# Substitutions in a nanobody against DUF498

The site on DUF498 from *Desulfonema limicola* posed a problem of mixed chemistry. Its helices, strands and loops placed aliphatic side chains among charged groups and exposed backbone, all of which a nanobody had to accommodate at once. Every structure and binding effect described here was computed, not measured.

Target sequence, possibly one domain of the protein: MKSPIIEAIQWGSMKLEGYPSGRDFMIYPGGAKSWDWNESNTSHEKGIQPKDIQFLIDKGAVNIVLATGMNSRLKVSDAAIEFLEKTGIEYCILSTEDAVKEYNRLASTIPVGGLFHTTC

Starting nanobody: QVQLVESGGGLVQPGRSLRLSCAASGYYFNFLAMAWYRQAPGKQRELVASIRSRGRTKYADSVKGRFTISRDNGKNTVYLQMNSLKPEDTAVYYCNVPAMNYWGQGTQVTVSS

The two are predicted to dock like this:
């Protein structure tokens, strides 16, 4: 199953091959969907949560890219870091512009998953 | 599918060394963290050492300074160099891909005078 390629990014918008443009995405082997922060209780204050990372793993990701926003204002929660370390999955945490570059590099070769936030 | 085959176990005297190998089949090896676990009779399986794809390692406190985990991405192989072996190191040693819950069949290490 192939992870979708990110075609374009700008403040507040990201375009994936075969998907409408969106602001926040979960991207994984075989697809993508809008990333709903309410489903995992994600916020800038609470950060990225383990539930959303587990979803990517369940979809077959062997590497995880976590985008922290265009200005790196979205943190990764302590619980998510602990979860990533405990599972042993390879991951990186990058600003959204750098995350797009690394995600696309990985997607050409392996089943990669990512969480992308295109504002702050 | 990833398959993991451990080798290098055996019976050795305390203070001696062994080197375990884990051969992995699968083209994702260079992108995966690898680990060694061990299980002694009547005990839970415990992490011994792990190595990330880019080389960061972790060790259980009981083996720090004595054991070294390494990898050869060209051979899809992970190694565990075990020096200064003690009777308490006696266990079945398993190679593992933590993120995917893949396990080898294990190799016995017995340290006995």
């Amino acid at each position: 199953m192939k992870s979708p390629i990110i075609e374009a990014i700008q403040w507040g918008s990201m375009k994936l091959e075969g998907y409408p443009s969106g602001r926040d995405f979960m991207i994984y082997p075989g697809g993508a969907k809008s990333w709903d922060w309410n489903e995992s209780n994600t916020s800038h204050e609470k950060g990225i949560q383990p539930k959303d990372i587990q979803f990517l793993i369940d979809k077959g990701a062997v590497n995880i890219v976590l985008a922290t926003g265009m200005n790196s204002r979205l943190k990764v929660s302590d619980a998510a870091i602990e979860f990533l370390e405990k599972t042993g999955i390879e991951y990186c945490i990058l600003s959204t512009e750098d995350a797009v570059k690394e995600y696309n590099r990985l997607a050409s070769t392996i089943p990669v998953g990512g969480l992308f936030h295109t504002t702050c | 599918q990833v398959q993991l085959v451990e080798s290098g176990g055996g019976l050795v005297q305390p203070g001696r060394s062994l080197r375990l190998s884990c051969a992995a089949s699968g083209y994702y090896f260079n992108f995966l963290a690898m680990a060694w676990y061990r299980q002694a009779p009547g005990k839970q399986r415990e992490l011994v050492a792990s190595i990330r794809s880019r080389g960061r390692t972790k060790y259980a406190d009981s083996v720090k300074g004595r054991f070294t985990i390494s990898r050869d991405n060209g051979k899809n192989t992970v190694y565990l160099q075990m020096n200064s072996l003690k009777p308490e190191d006696t266990a079945v040693y398993y190679c593992n891909v933590p993120a995917m819950n893949y396990w080898g069949q294990g190799t016995q290490v017995t340290v006995s005078s």

Numbering runs sequentially along each chain and follows no antibody scheme. Each variant was compared with the parent sequence, the best design so far, and was set aside unless stated otherwise.

## 1. F31W/A99I

In the binder's CDR1, F31 lay against target L106, T109 and I110. In CDR3, A99 touched target I89 and made a backbone hydrogen bond with T87. F31W/A99I was predicted to be unfavorable for binding. W31 retained only target I110, while I99 added I57 but lost the hydrogen bond. Either larger side chain may have fitted poorly.

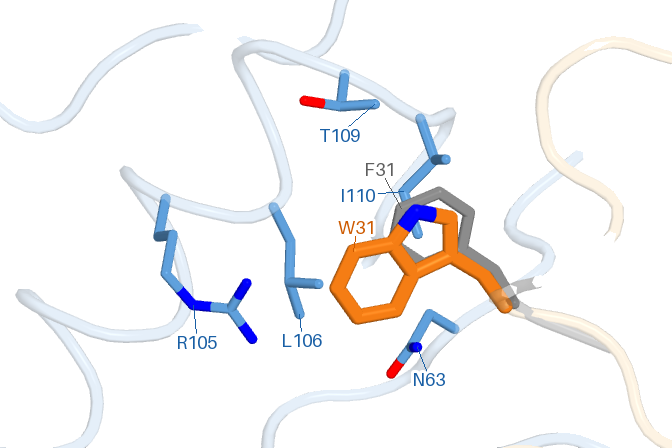
F31W beside target R105, L106, T109 and I110, with the old side chain gray, the new one orange and the target blue. These views use one predicted model apiece and draw its polar contacts as dashes; the text goes by what most predictions agree on, which may be fewer bonds.

## 2. S53N

Binder S53, in CDR2, hydrogen-bonded to target E90 through both backbone and side chain. S53N probably impaired binding, according to the model. Asparagine kept the backbone bond but not the side-chain one, suggesting that the short hydroxyl was better placed for the carboxylate.

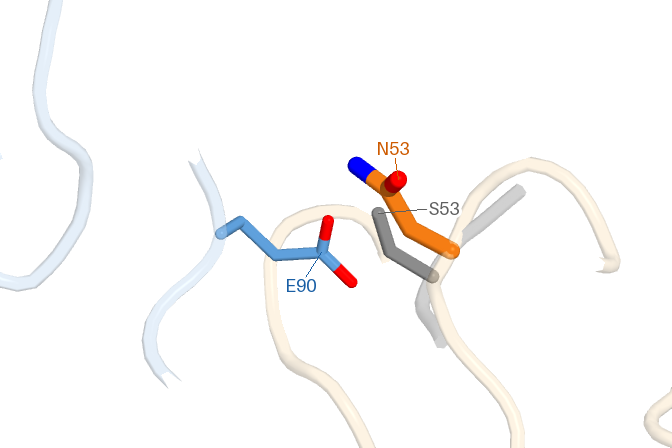
S53N beside target E90.

## 3. S53R/A99L

These substitutions replaced the binder's serine at target E90 and its alanine at T87 and I89. The predicted association seemed to hold. R53 lost the side-chain hydrogen bond and approached the like-charged target R105. L99 kept alanine's contacts and added target V62, and binder F31 gained a backbone bond to target N63. Gains and losses may have canceled.

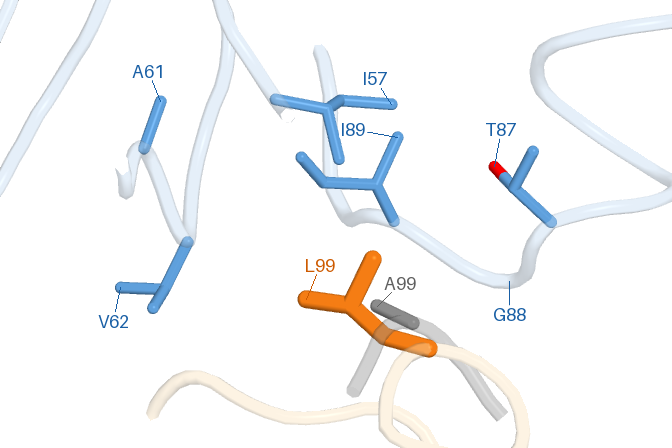
A99L among target I57, V62, T87 and I89.

## 4. Y28F/F31L

In CDR1, binder Y28 covered target I110 and P111, and F31 covered L106, T109 and I110. With Y28F/F31L, the design likely ranked below the parent sequence in predicted binding. F28 exchanged target P111 for T109, while L31 kept phenylalanine's partners. Such modest changes did not clearly explain the decline.

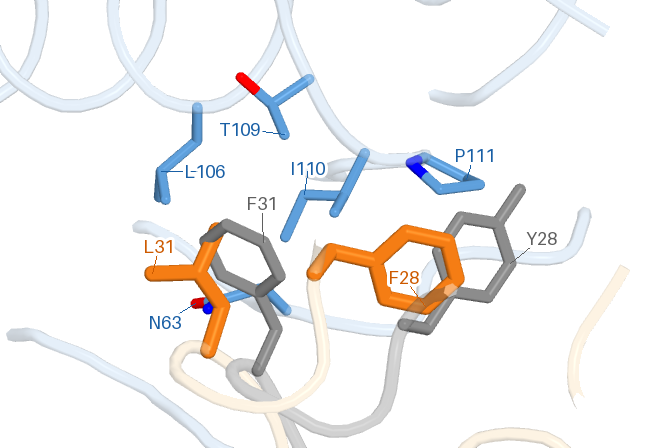
Y28F/F31L near target L106, T109, I110 and P111.

## 5. Y28F/R56S

Binder Y28 rested on target I110 and P111, while R56 in CDR2 formed a salt bridge with E85. For this variant, the modeled interface bound worse. F28 held only target I110, S56 had no lasting partner, and binder R52 lost its bond to the backbone of target G88. The missing charge pair was a plausible cause, though it was not isolated.

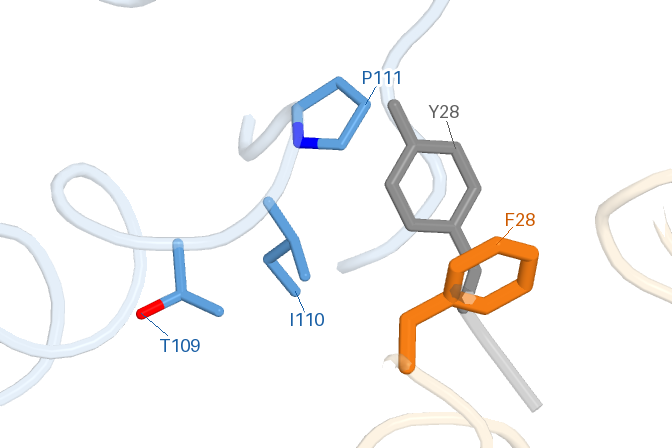
Y28F near target T109, I110 and P111.

## 6. M100Y

Binder M100, in CDR3, touched target V62. M100Y was predicted to have essentially no effect on binding. Tyrosine reached target I57 and G60 and hydrogen-bonded to the backbone of G60 and A61. However, CDR1 lost contacts with target L106, T109 and I110, which may have offset the gain.

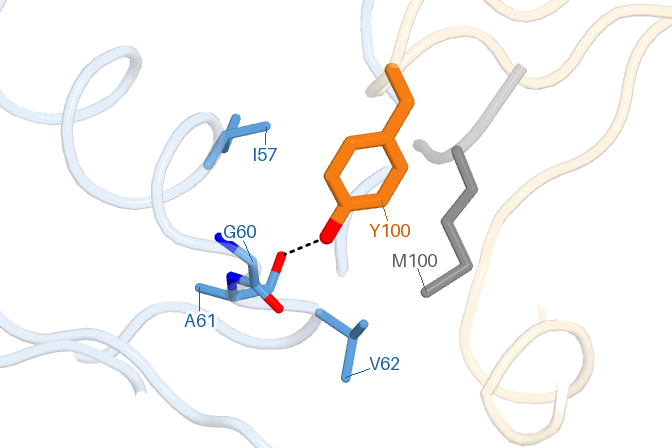
M100Y beside target I57, G60, A61 and V62.

## 7. Y28F/K58H

Binder Y28 contacted target I110 and P111, and K58 in CDR2 made another salt bridge to E85. The model indicated that Y28F/K58H probably impaired binding. F28 preserved both contacts, whereas H58 only grazed target E85. Histidine, shorter and mostly uncharged, may have been a poor replacement for lysine, although the lost tyrosine hydroxyl could also have mattered.

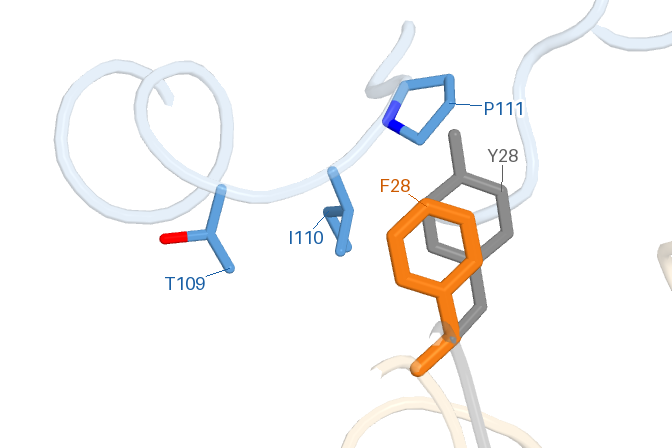
Y28F near target T109, I110 and P111.

## 8. Y28N

Here only binder Y28, the ring over target I110 and P111, was replaced. The predicted association seemed to deteriorate. N28 merely brushed target T109 and I110, so a small amide probably could not cover this nonpolar patch as tyrosine had.

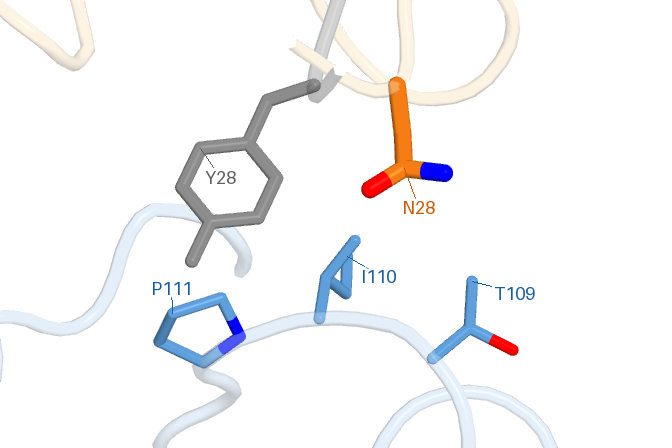
Y28N near target T109, I110 and P111.

## 9. F31D

Binder F31 presented its ring to target L106, T109 and I110. With F31D, the design ranked far above the parent sequence in predicted binding, and it became the new parent.

D31 formed a salt bridge with target R105 and a backbone bond to N63, while still touching L106. CDR1 also rearranged: binder Y27 took over target I110 and P111, and Y28 moved to T109. A position that had looked hydrophobic apparently benefited more from pairing with the nearby charge.

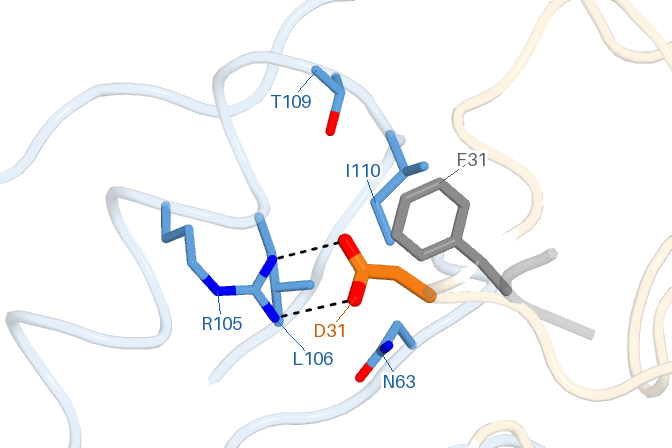
F31D beside target N63, R105, L106 and I110.

## 10. Y27D

Binder Y27, in CDR1, now lay over target I110 and P111. For the Y27D variant, the interface was predicted to bind far worse. D27 found no stable partner, and binder L32 also left target I110. Unlike position 31, this position apparently offered a carboxylate no countercharge to repay the lost nonpolar contact.

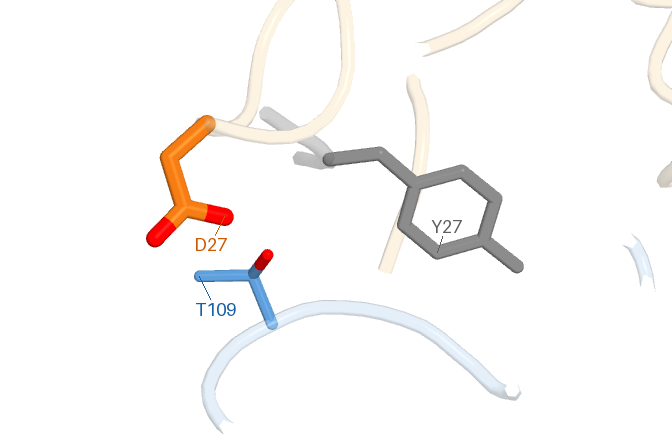
Y27D near target T109, with the old binder laid onto the new pose.

## 11. P98V/A99P

In CDR3, binder P98 touched target G88, and A99 now touched I57 and I89. P98V/A99P was predicted to be favorable for binding and became the parent sequence. V98 stayed against target G88, while P99 added V62 to alanine's contacts. Moving the proline may have shaped the loop to fit this hydrophobic cluster, but neither substitution was tested alone.

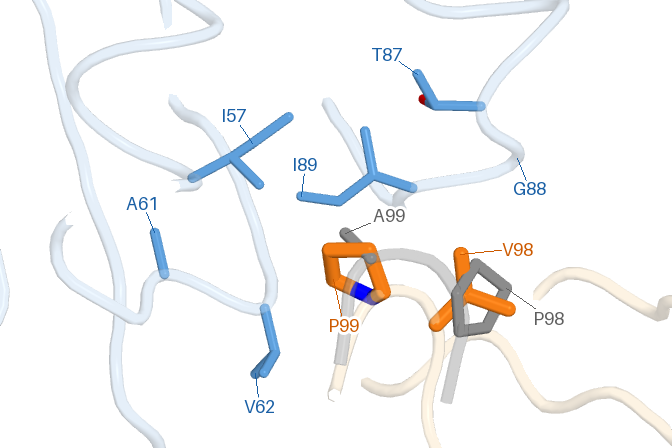
P98V/A99P among target I57, V62, G88 and I89.

## 12. Y27T

Binder Y27 still covered target I110 and P111. Y27T probably impaired binding in the model. Threonine made no persistent target contact. Since a neutral residue also lost the patch, the decline with aspartate probably reflected the missing ring as well as the added charge.

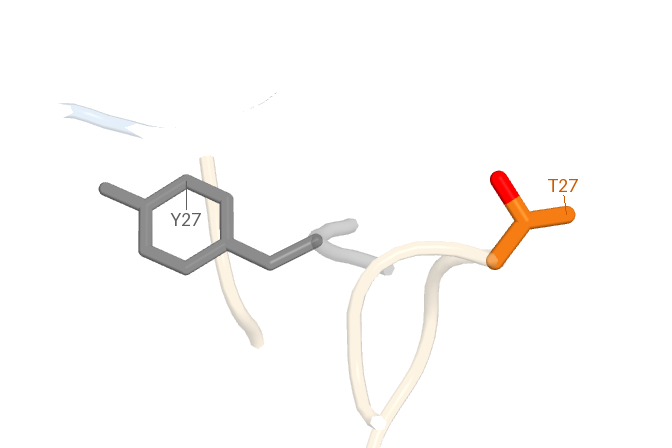
Y27T, with the old binder laid onto the new pose and no target residue close enough to be drawn.

## 13. D31F

This substitution restored phenylalanine where binder D31 met target N63, R105 and L106. The predicted association seemed to deteriorate. F31 kept the backbone bond to target N63 and touched R105, L106 and I110, but could form no salt bridge. That pointed to the charge pair as aspartate's main advantage.

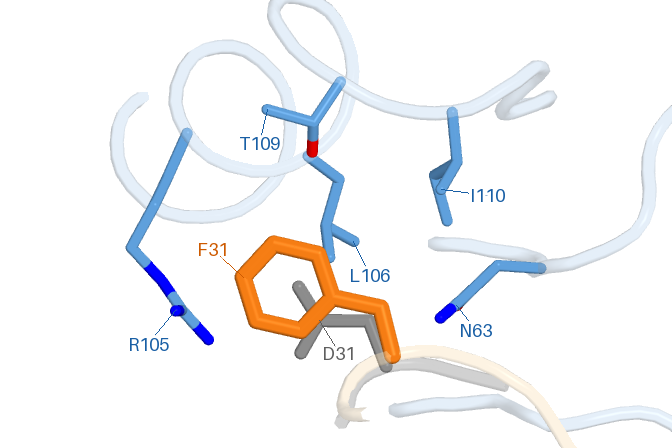
D31F beside target N63, R105, L106 and I110.

## 14. V98F

Binder V98 sat against target G88. With V98F, the design ranked far below the parent sequence in predicted binding. The ring touched target T87, G88 and I89, but binder R52 lost its hydrogen bond to the backbone of target L84. The added bulk may have disturbed the fit around this loop.

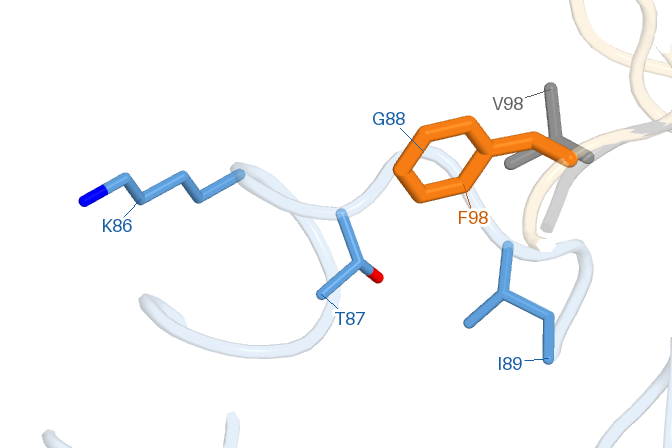
V98F beside target K86, T87, G88 and I89.

## 15. V97L

Binder V97, in CDR3, contacted target V62. For the V97L variant, the modeled interface bound far worse. Although longer, leucine scarcely reached target V62. Valine's compact, β-branched shape may have supported the loop, but the contacts alone did not explain so large an effect.

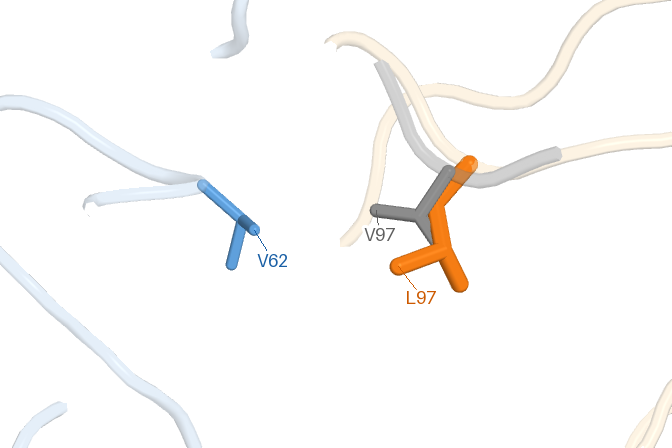
V97L beside target V62.

## 16. D31H/V98S

Binder D31 engaged target N63, R105 and L106, while V98 touched G88. D31H/V98S was predicted to be strongly unfavorable for binding. H31 contacted only target I110, and binder Y28 displaced Y27 from target I110 and P111. S98 gained a hydrogen bond to the backbone of target T87. Losing the salt bridge probably contributed, though serine's share remained unknown.

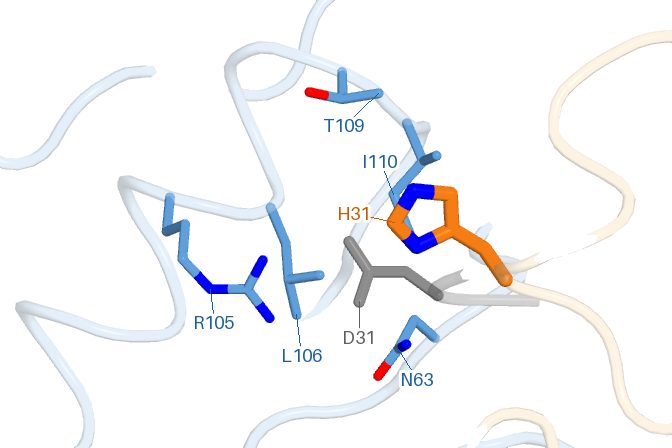
D31H near target N63, R105, L106 and I110.

## 17. F29Y/R56S

Binder F29, in CDR1, had no consistent target contact, whereas R56 paired with target E85. The model suggested that F29Y/R56S impaired binding. Neither new residue engaged the target, and binder R52 again lost its bond to target G88. The resemblance to variant 5 implicated R56S without isolating it.

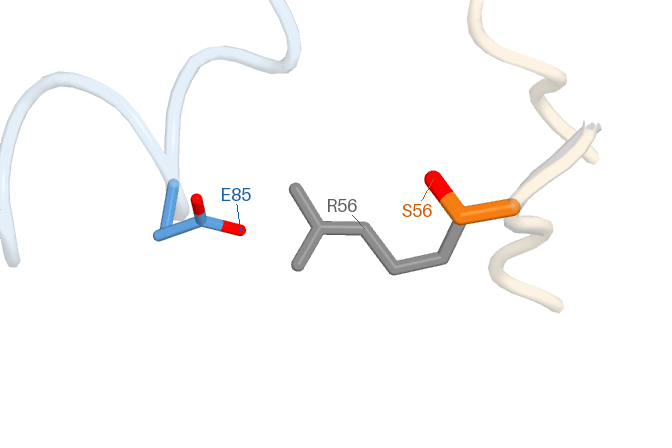
R56S near target E85.

## 18. Y27I/A33Y

In CDR1, binder Y27 covered target I110 and P111, while A33 only skimmed G88, I89 and E90. The predicted association seemed to deteriorate sharply. No reliable pose emerged, so new contacts could not be assigned. Removal of one ring, crowding by the other, or both could have been responsible.

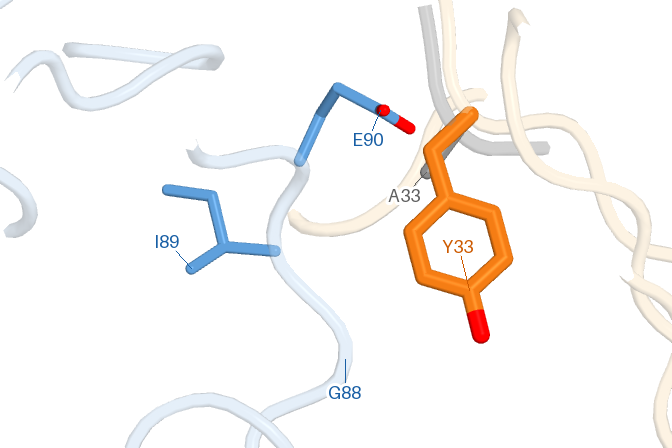
A33Y near target G88, I89 and E90.

## The resulting design

The best design was variant 11, which carried F31D/P98V/A99P. It was predicted to bind far better than the starting nanobody, and its interface was modeled with confidence.

Final sequence: QVQLVESGGGLVQPGRSLRLSCAASGYYFNDLAMAWYRQAPGKQRELVASIRSRGRTKYADSVKGRFTISRDNGKNTVYLQMNSLKPEDTAVYYCNVVPMNYWGQGTQVTVSS

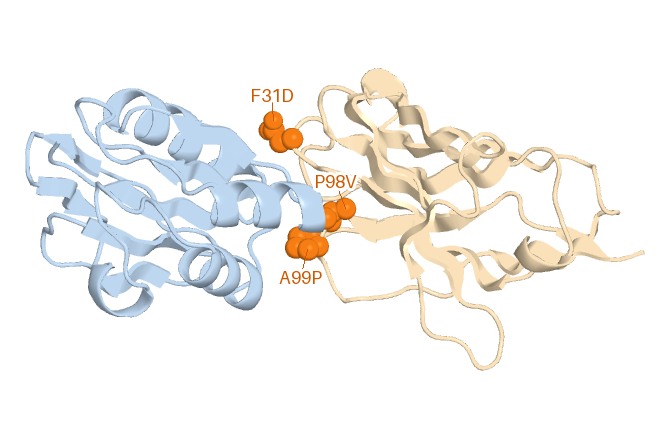
The final complex, with the target pale blue, the binder pale orange and side chains differing from the start as orange spheres.

## What this target wants from a binder

In CDR1, the predictions favored aspartate at position 31, paired with target R105, and tyrosine at 27 over target I110 and P111. Y28 and L32 completed the cover of target T109 and I110.

In CDR2, they favored keeping basic residues around target E85. Binder R52 and R56 formed salt bridges with it, while R52 and K58 hydrogen-bonded to the nearby target backbone. Serine at 53 suited target E90.

In CDR3, they favored compact nonpolar residues, V97, V98 and P99, against target I57, V62, G88 and I89. Position 100 tolerated methionine or tyrosine in the starting background.

The predictions argued against small polar replacements for the contacting tyrosines, loss of the charge pairs, and larger side chains at 97, 98 and possibly 33. Matching the target's charges and local shape appeared to matter more than adding contacts.